# Designing a minibinder for a DUF2251 protein

A phenylalanine offers its aromatic ring from a strand of the target, a DUF2251 domain-containing protein from Mycobacteriales. The site around it also holds tyrosines, small polar residues and several acidic side chains. All structures and binding effects described here are model predictions, not experimental findings.

Target sequence: MSWFHPVEEHQVGAILGYQDEYPGTRYLIAFADGESYVCVYFTSYESENGGEVGVEMYDPEYDEFYVVSFDIVGVIANGNWRYNDTLSVDYRDFPVKITDVDTGATIYPESATTR

Starting binder, a helical protein of 94 residues: SPAIRRLVRLASKVLVQSRAARKANGDVESARPTYAELREVLAKLVDEHKPALEPAIDEAGRLLDIMIDRDGIDPELASRARRAIAEAREEARQ

Predicted structure:
Amino acid sequence: MSWFHPVEEHQVGAILGYQDEYPGTRYLIAFADGESYVCVYFTSYESENGGEVGVEMYDPEYDEFYVVSFDIVGVIANGNWRYNDTLSVDYRDFPVKITDVDTGATIYPESATTR
Amino acid sequence: SPAIRRLVRLASKVLVQSRAARKANGDVESARPTYAELREVLAKLVDEHKPALEPAIDEAGRLLDIMIDRDGIDPELASRARRAIAEAREEARQ
Repeated sequence: MSWFHPVEEHQVGAILGYQDEYPGTRYLIAFADGESYVCVYFTSYESENGGEVGVEMYDPEYDEFYVVSFDIVGVIANGNWRYNDTLSVDYRDFPVKITDVDTGATIYPESATTR
Repeated sequence: SPAIRRLVRLASKVLVQSRAARKANGDVESARPTYAELREVLAKLVDEHKPALEPAIDEAGRLLDIMIDRDGIDPELASRARRAIAEAREEARQ
């Protein structure tokens, strides 16, 4: 799979790899500001920021990235305004930690290679 | 194809927005078959070896119109998605 940004391999890519092996996972998704949610995978897709703020394809601010969209099935700690029923993540503001609720496995951040 | 790529991206945004609206209303299950059909059609559109794109573009258009008409999709997103269908159809005919 080709990524638009190298970091995506270890962010969205970690989710997609885990989802492929363990469909039906309940994900605990935690953000830097303390928000956290229990989620179930819905879909993933390529996206762009074109048209969101008047950015055109040849604009230096034009950007492309992968998105994963989840259903929220539980709120552990809610923020004021970000998410209610669904949650989408991409590399621009990625969660700080993602775990499998049922097994305790850490999906993101990936472990550093250890010998 | 730029037109197909744009269509797939906009259709995916409509799909996610429809899902969020129905989840908020507690009515996701009635739309589940439509979501499955759209995801299958979008998968066909991204297949680089697919020879007959026009039927898949037409089916994506039909499914998107259903979602746009039913689910309170943001008017700008709906307009962009419909335009992307038209552009993809035009490109496929050439």

The binder's first helix makes most of the starting contacts. Its Arg5 and Arg9 meet target glutamates, Ser12 and Val16 rest against target Tyr45, and Leu15 and Arg19 lie against target Phe42. Every mutation is in the binder, and each mutant is compared with the parent sequence, meaning the best design so far.

## Lysine 13 to methionine, arginine 19 to valine, arginine 39 to tyrosine

Is this mutant predicted to bind the target worse?

Result: Yes, far worse, and it has no reliable bound structure. In the parent sequence, Lys13 and Arg39 hydrogen bond to the backbone of target Glu48 and Phe42, respectively, while Arg19 forms a salt bridge with target Asp71. Three positive charges disappear together, so no single mutation can be blamed.

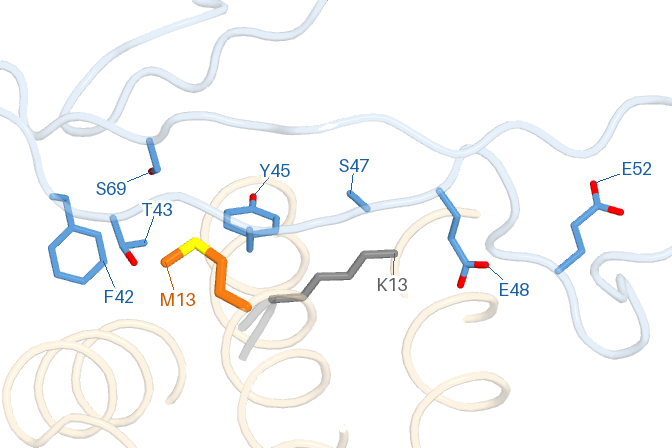
Lysine 13 to methionine, with the old side chain gray, the new one orange, and target residues, including Tyr45, Ser47 and Glu48, blue. In every panel, a dashed line is a polar contact in that particular model; the text follows the consensus of the predictions, so the two can differ.

## Proline 2 to leucine, lysine 23 to leucine, tyrosine 35 to phenylalanine

Do these mutations improve predicted recognition of the target?

Result: Yes, recognition improves, and all three are carried forward. Leu23, on the first helix, lies against target Asp71 and Asp85 as lysine does, but gives up a hydrogen bond to the backbone of target Ile72. Phe35, on the second helix, keeps the contact with target Phe42, and neither residue at position 2 engages the target. These contacts do not explain the gain.

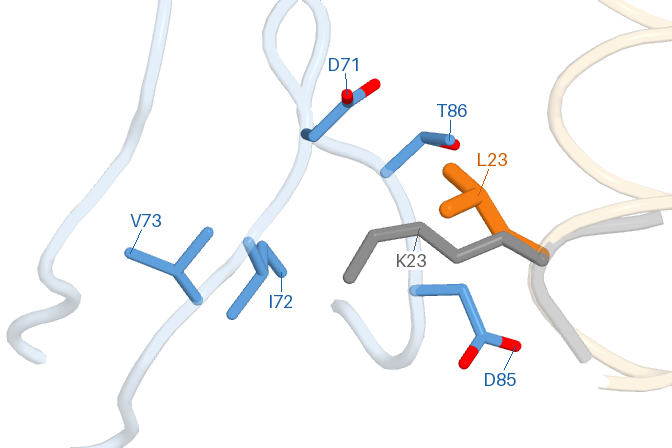
Lysine 23 to leucine, beside target Asp71, Ile72 and Asp85.

## Alanine 24 to arginine

Is this mutation expected to make a better binder?

Result: Yes, it is, and Arg24 joins the parent sequence. From the first helix, alanine scarcely reaches Asp85 in a target loop. The longer arginine rests against that aspartate and forms a salt bridge with it, the likely source of the gain.

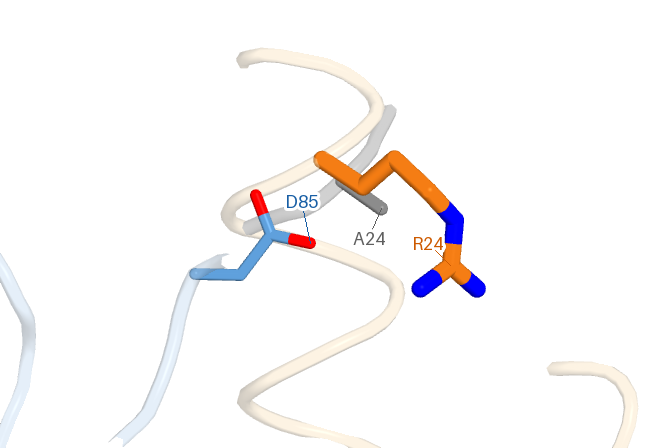
Alanine 24 to arginine, beside target Asp85.

## Arginine 24 to tyrosine, arginine 39 to glutamine, glutamate 76 to lysine

Is this mutant expected to bind less well?

Result: No, about equally, so the parent sequence stays. Tyr24 keeps contact with target Asp85 without the salt bridge. Gln39, on the second helix, loses the backbone hydrogen bond and only grazes target Phe42 and Thr43. Position 76, on the fourth helix, has no lasting contact either way. Tyrosine packing or the charge reversal at 76 may offset the losses.

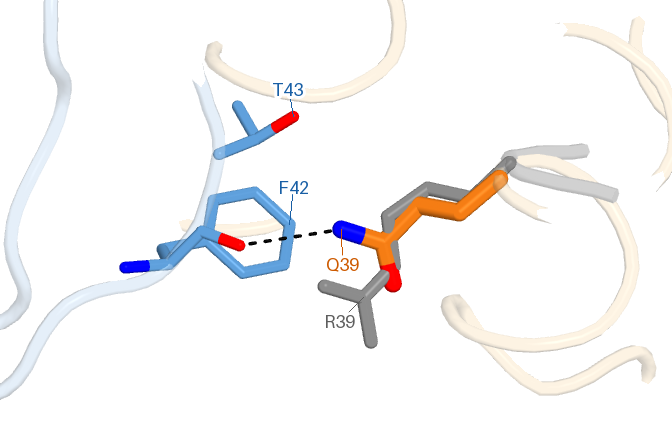
Arginine 39 to glutamine, near target Phe42 and Thr43.

## Serine 12 to alanine, arginine 39 to leucine

Does this pair confer better modelled recognition?

Result: No, recognition is essentially unaffected, and the pair is not kept. Ala12 sits against target Tyr45 as serine does, suggesting that the hydroxyl is dispensable. Leu39 trades the backbone hydrogen bond for a glancing contact with target Thr43. Elsewhere, Arg9 gains packing against target Glu48, while Val16 loses touch with target Ser69.

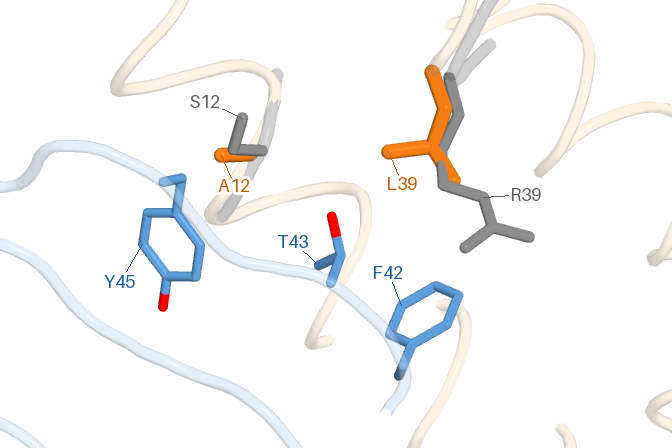
Serine 12 to alanine and arginine 39 to leucine, with target Phe42, Thr43 and Tyr45.

## Arginine 5 to isoleucine, arginine 24 to methionine

Are these mutations predicted to make a better binder?

Result: No, a far worse one. Ile5 loses the salt bridge to target Glu46, and Met24 loses the one to target Asp85, which it only brushes. Losing charge pairs at both ends of the first helix plausibly loosens it, although their separate costs are unknown.

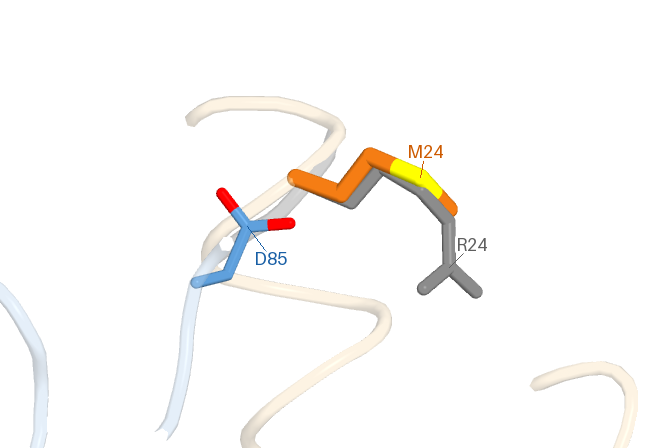
Arginine 24 to methionine, beside target Asp85.

## Isoleucine 4 to valine

Is the valine mutant predicted to bind more weakly?

Result: No, about equally, and Ile4 stays. Although position 4 belongs to the first helix, neither side chain keeps contact with the target, so trimming one carbon probably matters little. Arg9 again picks up packing against target Glu48 without evident benefit.

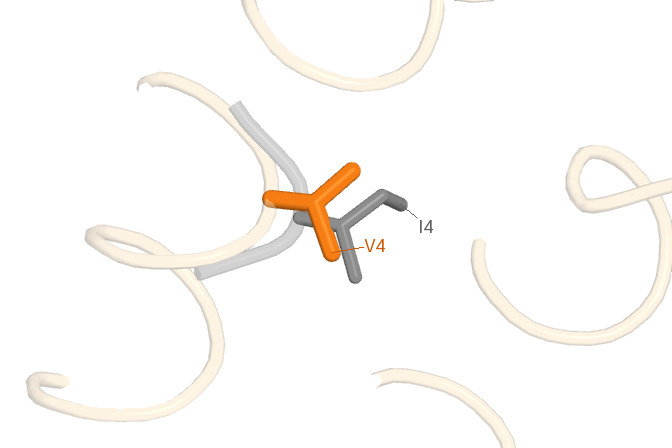
Isoleucine 4 to valine, with no target residue close enough to draw.

## Arginine 9 to methionine, alanine 20 to valine

Does computed recognition improve with these mutations?

Result: No, it worsens sharply. Arg9, on the first helix, forms salt bridges with target Glu46, Glu48 and Glu64. Methionine touches target Ser47 and Glu48 but offers no charge to this acidic cluster. Val20 keeps alanine's contact with target Thr86, while Val16 and Leu23 lose target Ser69 and Asp71, respectively. The missing charge is a likely cause, but the bulkier valine may contribute.

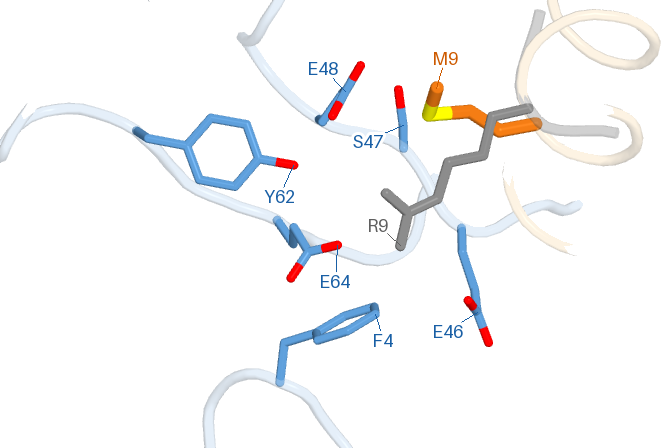
Arginine 9 to methionine, among target Glu46, Ser47, Glu48 and Glu64.

## Arginine 19 to methionine

Is methionine here expected to make a better binder?

Result: No, a much worse one. Met19 still lies against target Phe42 from the first helix and also touches target Asp71, but it cannot form the salt bridge. Because packing survives and nothing else is mutated, the charge pair appears to be what matters.

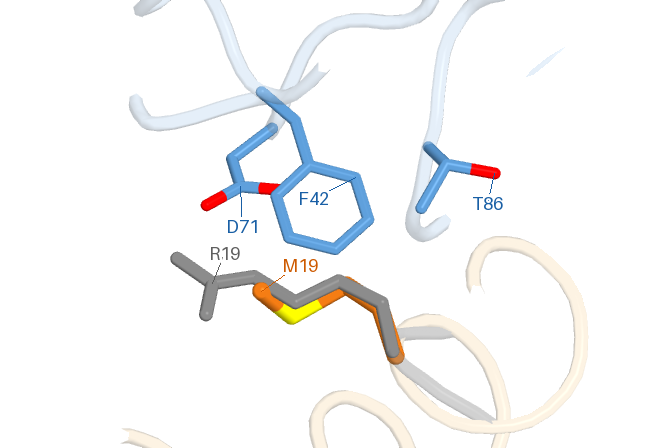
Arginine 19 to methionine, with target Phe42, Asp71 and Thr86.

## Arginine 6 to asparagine, lysine 13 to arginine, arginine 80 to serine

Is predicted binding worse for this mutant?

Result: Yes, far worse, and no convincing complex emerges. In the parent sequence, Arg80 reaches from the fourth helix to pair with target Glu48 and hydrogen bond to the backbone of target Gly51. Lys13 only skims the target, and Arg6 has no regular partner. Losing Arg80 is thus the leading suspect, though its effect is not isolated.

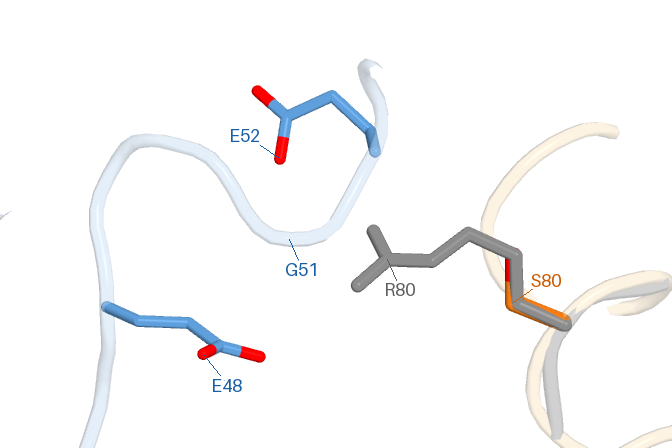
Arginine 80 to serine, overlaid on the parent's bound position, near target Glu48, Gly51 and Glu52.

## Arginine 19 to glutamate

Does this mutation confer improved predicted recognition?

Result: No, recognition worsens greatly, and the mutant cannot be placed reliably on the target. Glutamate puts a negative charge where arginine pairs with target Asp71, probably turning attraction into repulsion. Together with the methionine mutant, this suggests that position 19 needs a positive charge.

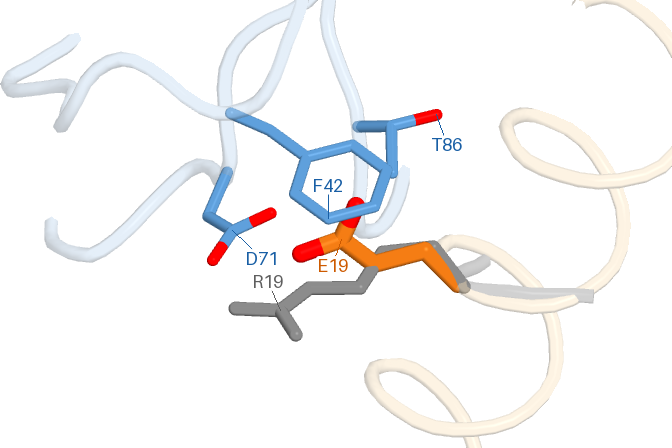
Arginine 19 to glutamate, overlaid on the parent's bound position, with target Phe42, Asp71 and Thr86.

## Arginine 39 to tyrosine

Is tyrosine here predicted to make a better binder?

Result: No, a worse one. Tyr39 loses the hydrogen bond to the backbone of target Phe42 and only grazes target Thr43. The glutamine and leucine mutants also lose that bond, with no net cost, so the bulky ring may fit poorly, or their companion mutations may compensate.

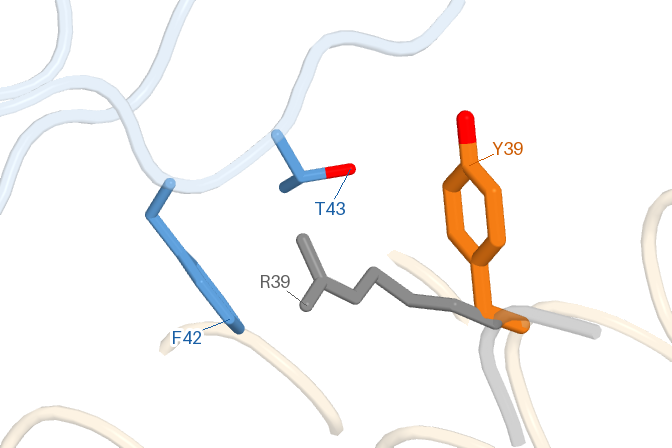
Arginine 39 to tyrosine, near target Phe42 and Thr43.

## Arginine 9 to serine, arginine 24 to isoleucine

Is this mutant expected to bind the target worse?

Result: Yes, much worse. Ser9 hydrogen bonds to the backbone of target Glu46 in place of arginine's salt bridges, and Ile24 hardly reaches target Asp85. Lys13 and Val16 gain packing against target Tyr45 and Phe42, respectively, while Leu23 loses target Asp71. The new contacts apparently cannot replace the lost charge pairs.

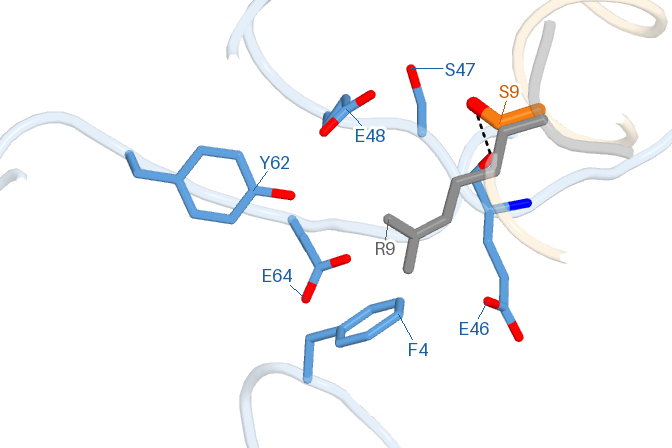
Arginine 9 to serine, among target Glu46, Glu48 and Glu64.

## Arginine 9 to alanine, lysine 13 to tryptophan, arginine 19 to serine

Do these mutations improve modelled recognition?

Result: No, recognition falls steeply, with no dependable bound structure. Small neutral residues replace the arginines that engage the target's glutamate cluster and Asp71, which probably removes two anchors. The effect of a large tryptophan at the lightly contacting position 13 cannot be separated.

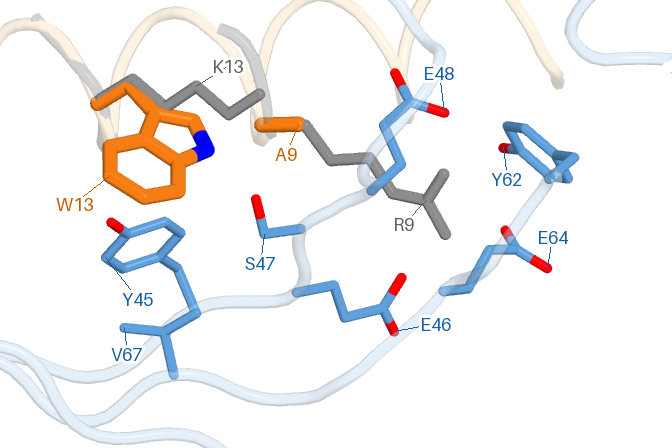
Arginine 9 to alanine and lysine 13 to tryptophan, overlaid on the parent's bound position, near target Tyr45, Glu46, Glu48 and Glu64.

## Arginine 9 to histidine, leucine 23 to histidine

Are the two histidines expected to make a better binder?

Result: No, a far worse one, whose placement on the target is uncertain. Histidine is shorter than arginine and mostly uncharged at neutral pH, so it probably serves the target's glutamates poorly. Replacing Leu23, which lies against target Asp71 and Asp85, may add to the cost.

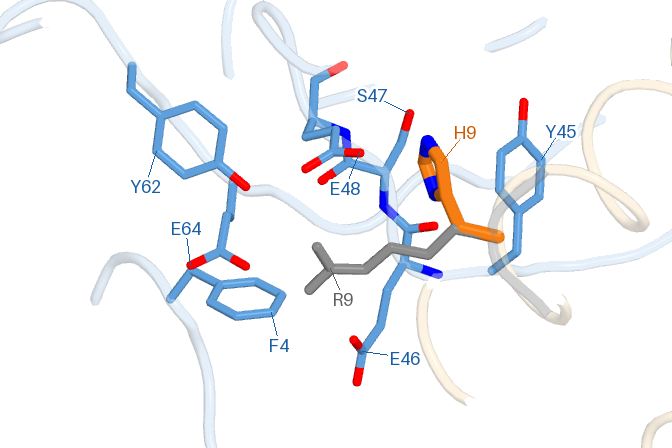
Arginine 9 to histidine, overlaid on the parent's bound position, among target Glu46, Glu48 and Glu64.

## Arginine 24 to serine, arginine 39 to alanine, alanine 52 to glycine

Is this mutant predicted to bind less well?

Result: Yes, it is. Ser24 retains only a faint contact with target Asp85 and no salt bridge, Ala39 loses its hold on the target, and loop position 52 has no lasting contact before or after. Leu15 gains target Thr43 as Val16 loses target Ser69. The decline fits the earlier advantage of arginine over a small residue at 24, though the other mutations may share the blame.

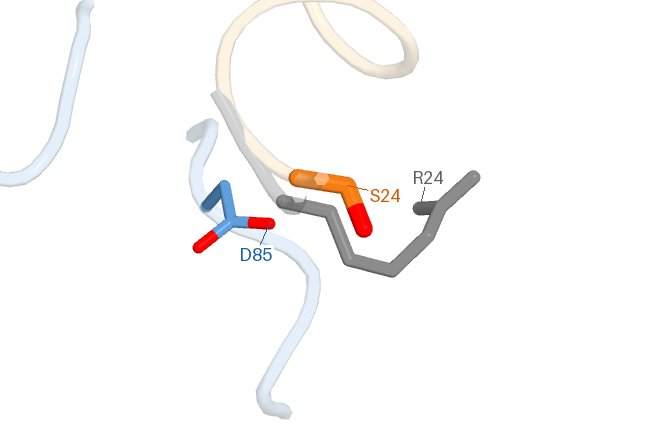
Arginine 24 to serine, beside target Asp85.

## Arginine 39 to leucine, valine 46 to arginine

Does this pair confer improved predicted recognition?

Result: Yes, recognition improves, and both second-helix mutations are kept. Leu39 gives up the backbone hydrogen bond to target Phe42 and brushes target Thr43. Binder Arg46 just reaches target Ser44 and Tyr45, whereas valine has no regular contact. Such light contacts do not explain the gain. Moving a positive charge may suit the acidic surface, but neither mutation is tested alone.

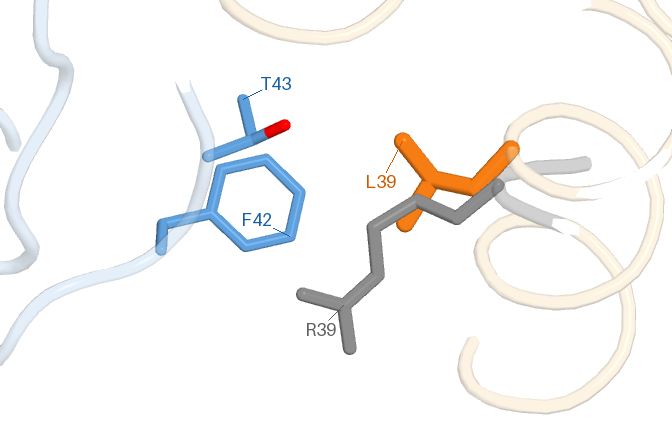
Arginine 39 to leucine, near target Phe42 and Thr43.

## What this target wants

The last mutant is the best design overall and is predicted to bind far better than the start. It carries proline 2 to leucine, lysine 23 to leucine, alanine 24 to arginine, tyrosine 35 to phenylalanine, arginine 39 to leucine and valine 46 to arginine.

Final sequence: SLAIRRLVRLASKVLVQSRAARLRNGDVESARPTFAELLEVLAKLRDEHKPALEPAIDEAGRLLDIMIDRDGIDPELASRARRAIAEAREEARQ

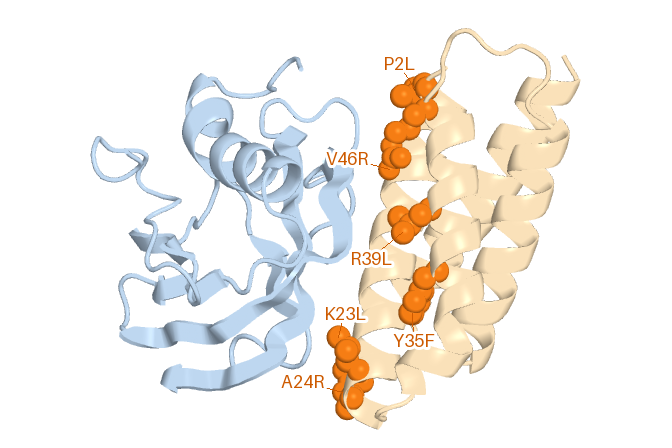
The final complex, with the target pale blue, the binder pale orange, and side chains that differ from the start as orange spheres.

The predictions favor a helix that presents long, positive side chains to the target's acids: Arg5 to Glu46, Arg9 to Glu46, Glu48 and Glu64, Arg19 to Asp71, and Arg24 to Asp85. Single mutations support Arg19 and Arg24. The evidence for Arg5 and Arg9 comes from combined mutations, as it does for Arg80, which hydrogen bonds to the backbone of target Gly50 in the final design.

Between these charges, the favored design packs with small or nonpolar residues: Ser12 and Val16 against target Tyr45, Leu15 against target Phe42, and Leu23 against target Asp71 and Asp85. On the second helix, it pairs Leu39 with Arg46.

The predictions argue against neutral or acidic residues at binder position 19, small residues at 24 and tyrosine at 39, and every mutant lacking Arg9 fares far worse. Where an arginine meets this target's acids, nonpolar contact alone is usually predicted to be a poor substitute.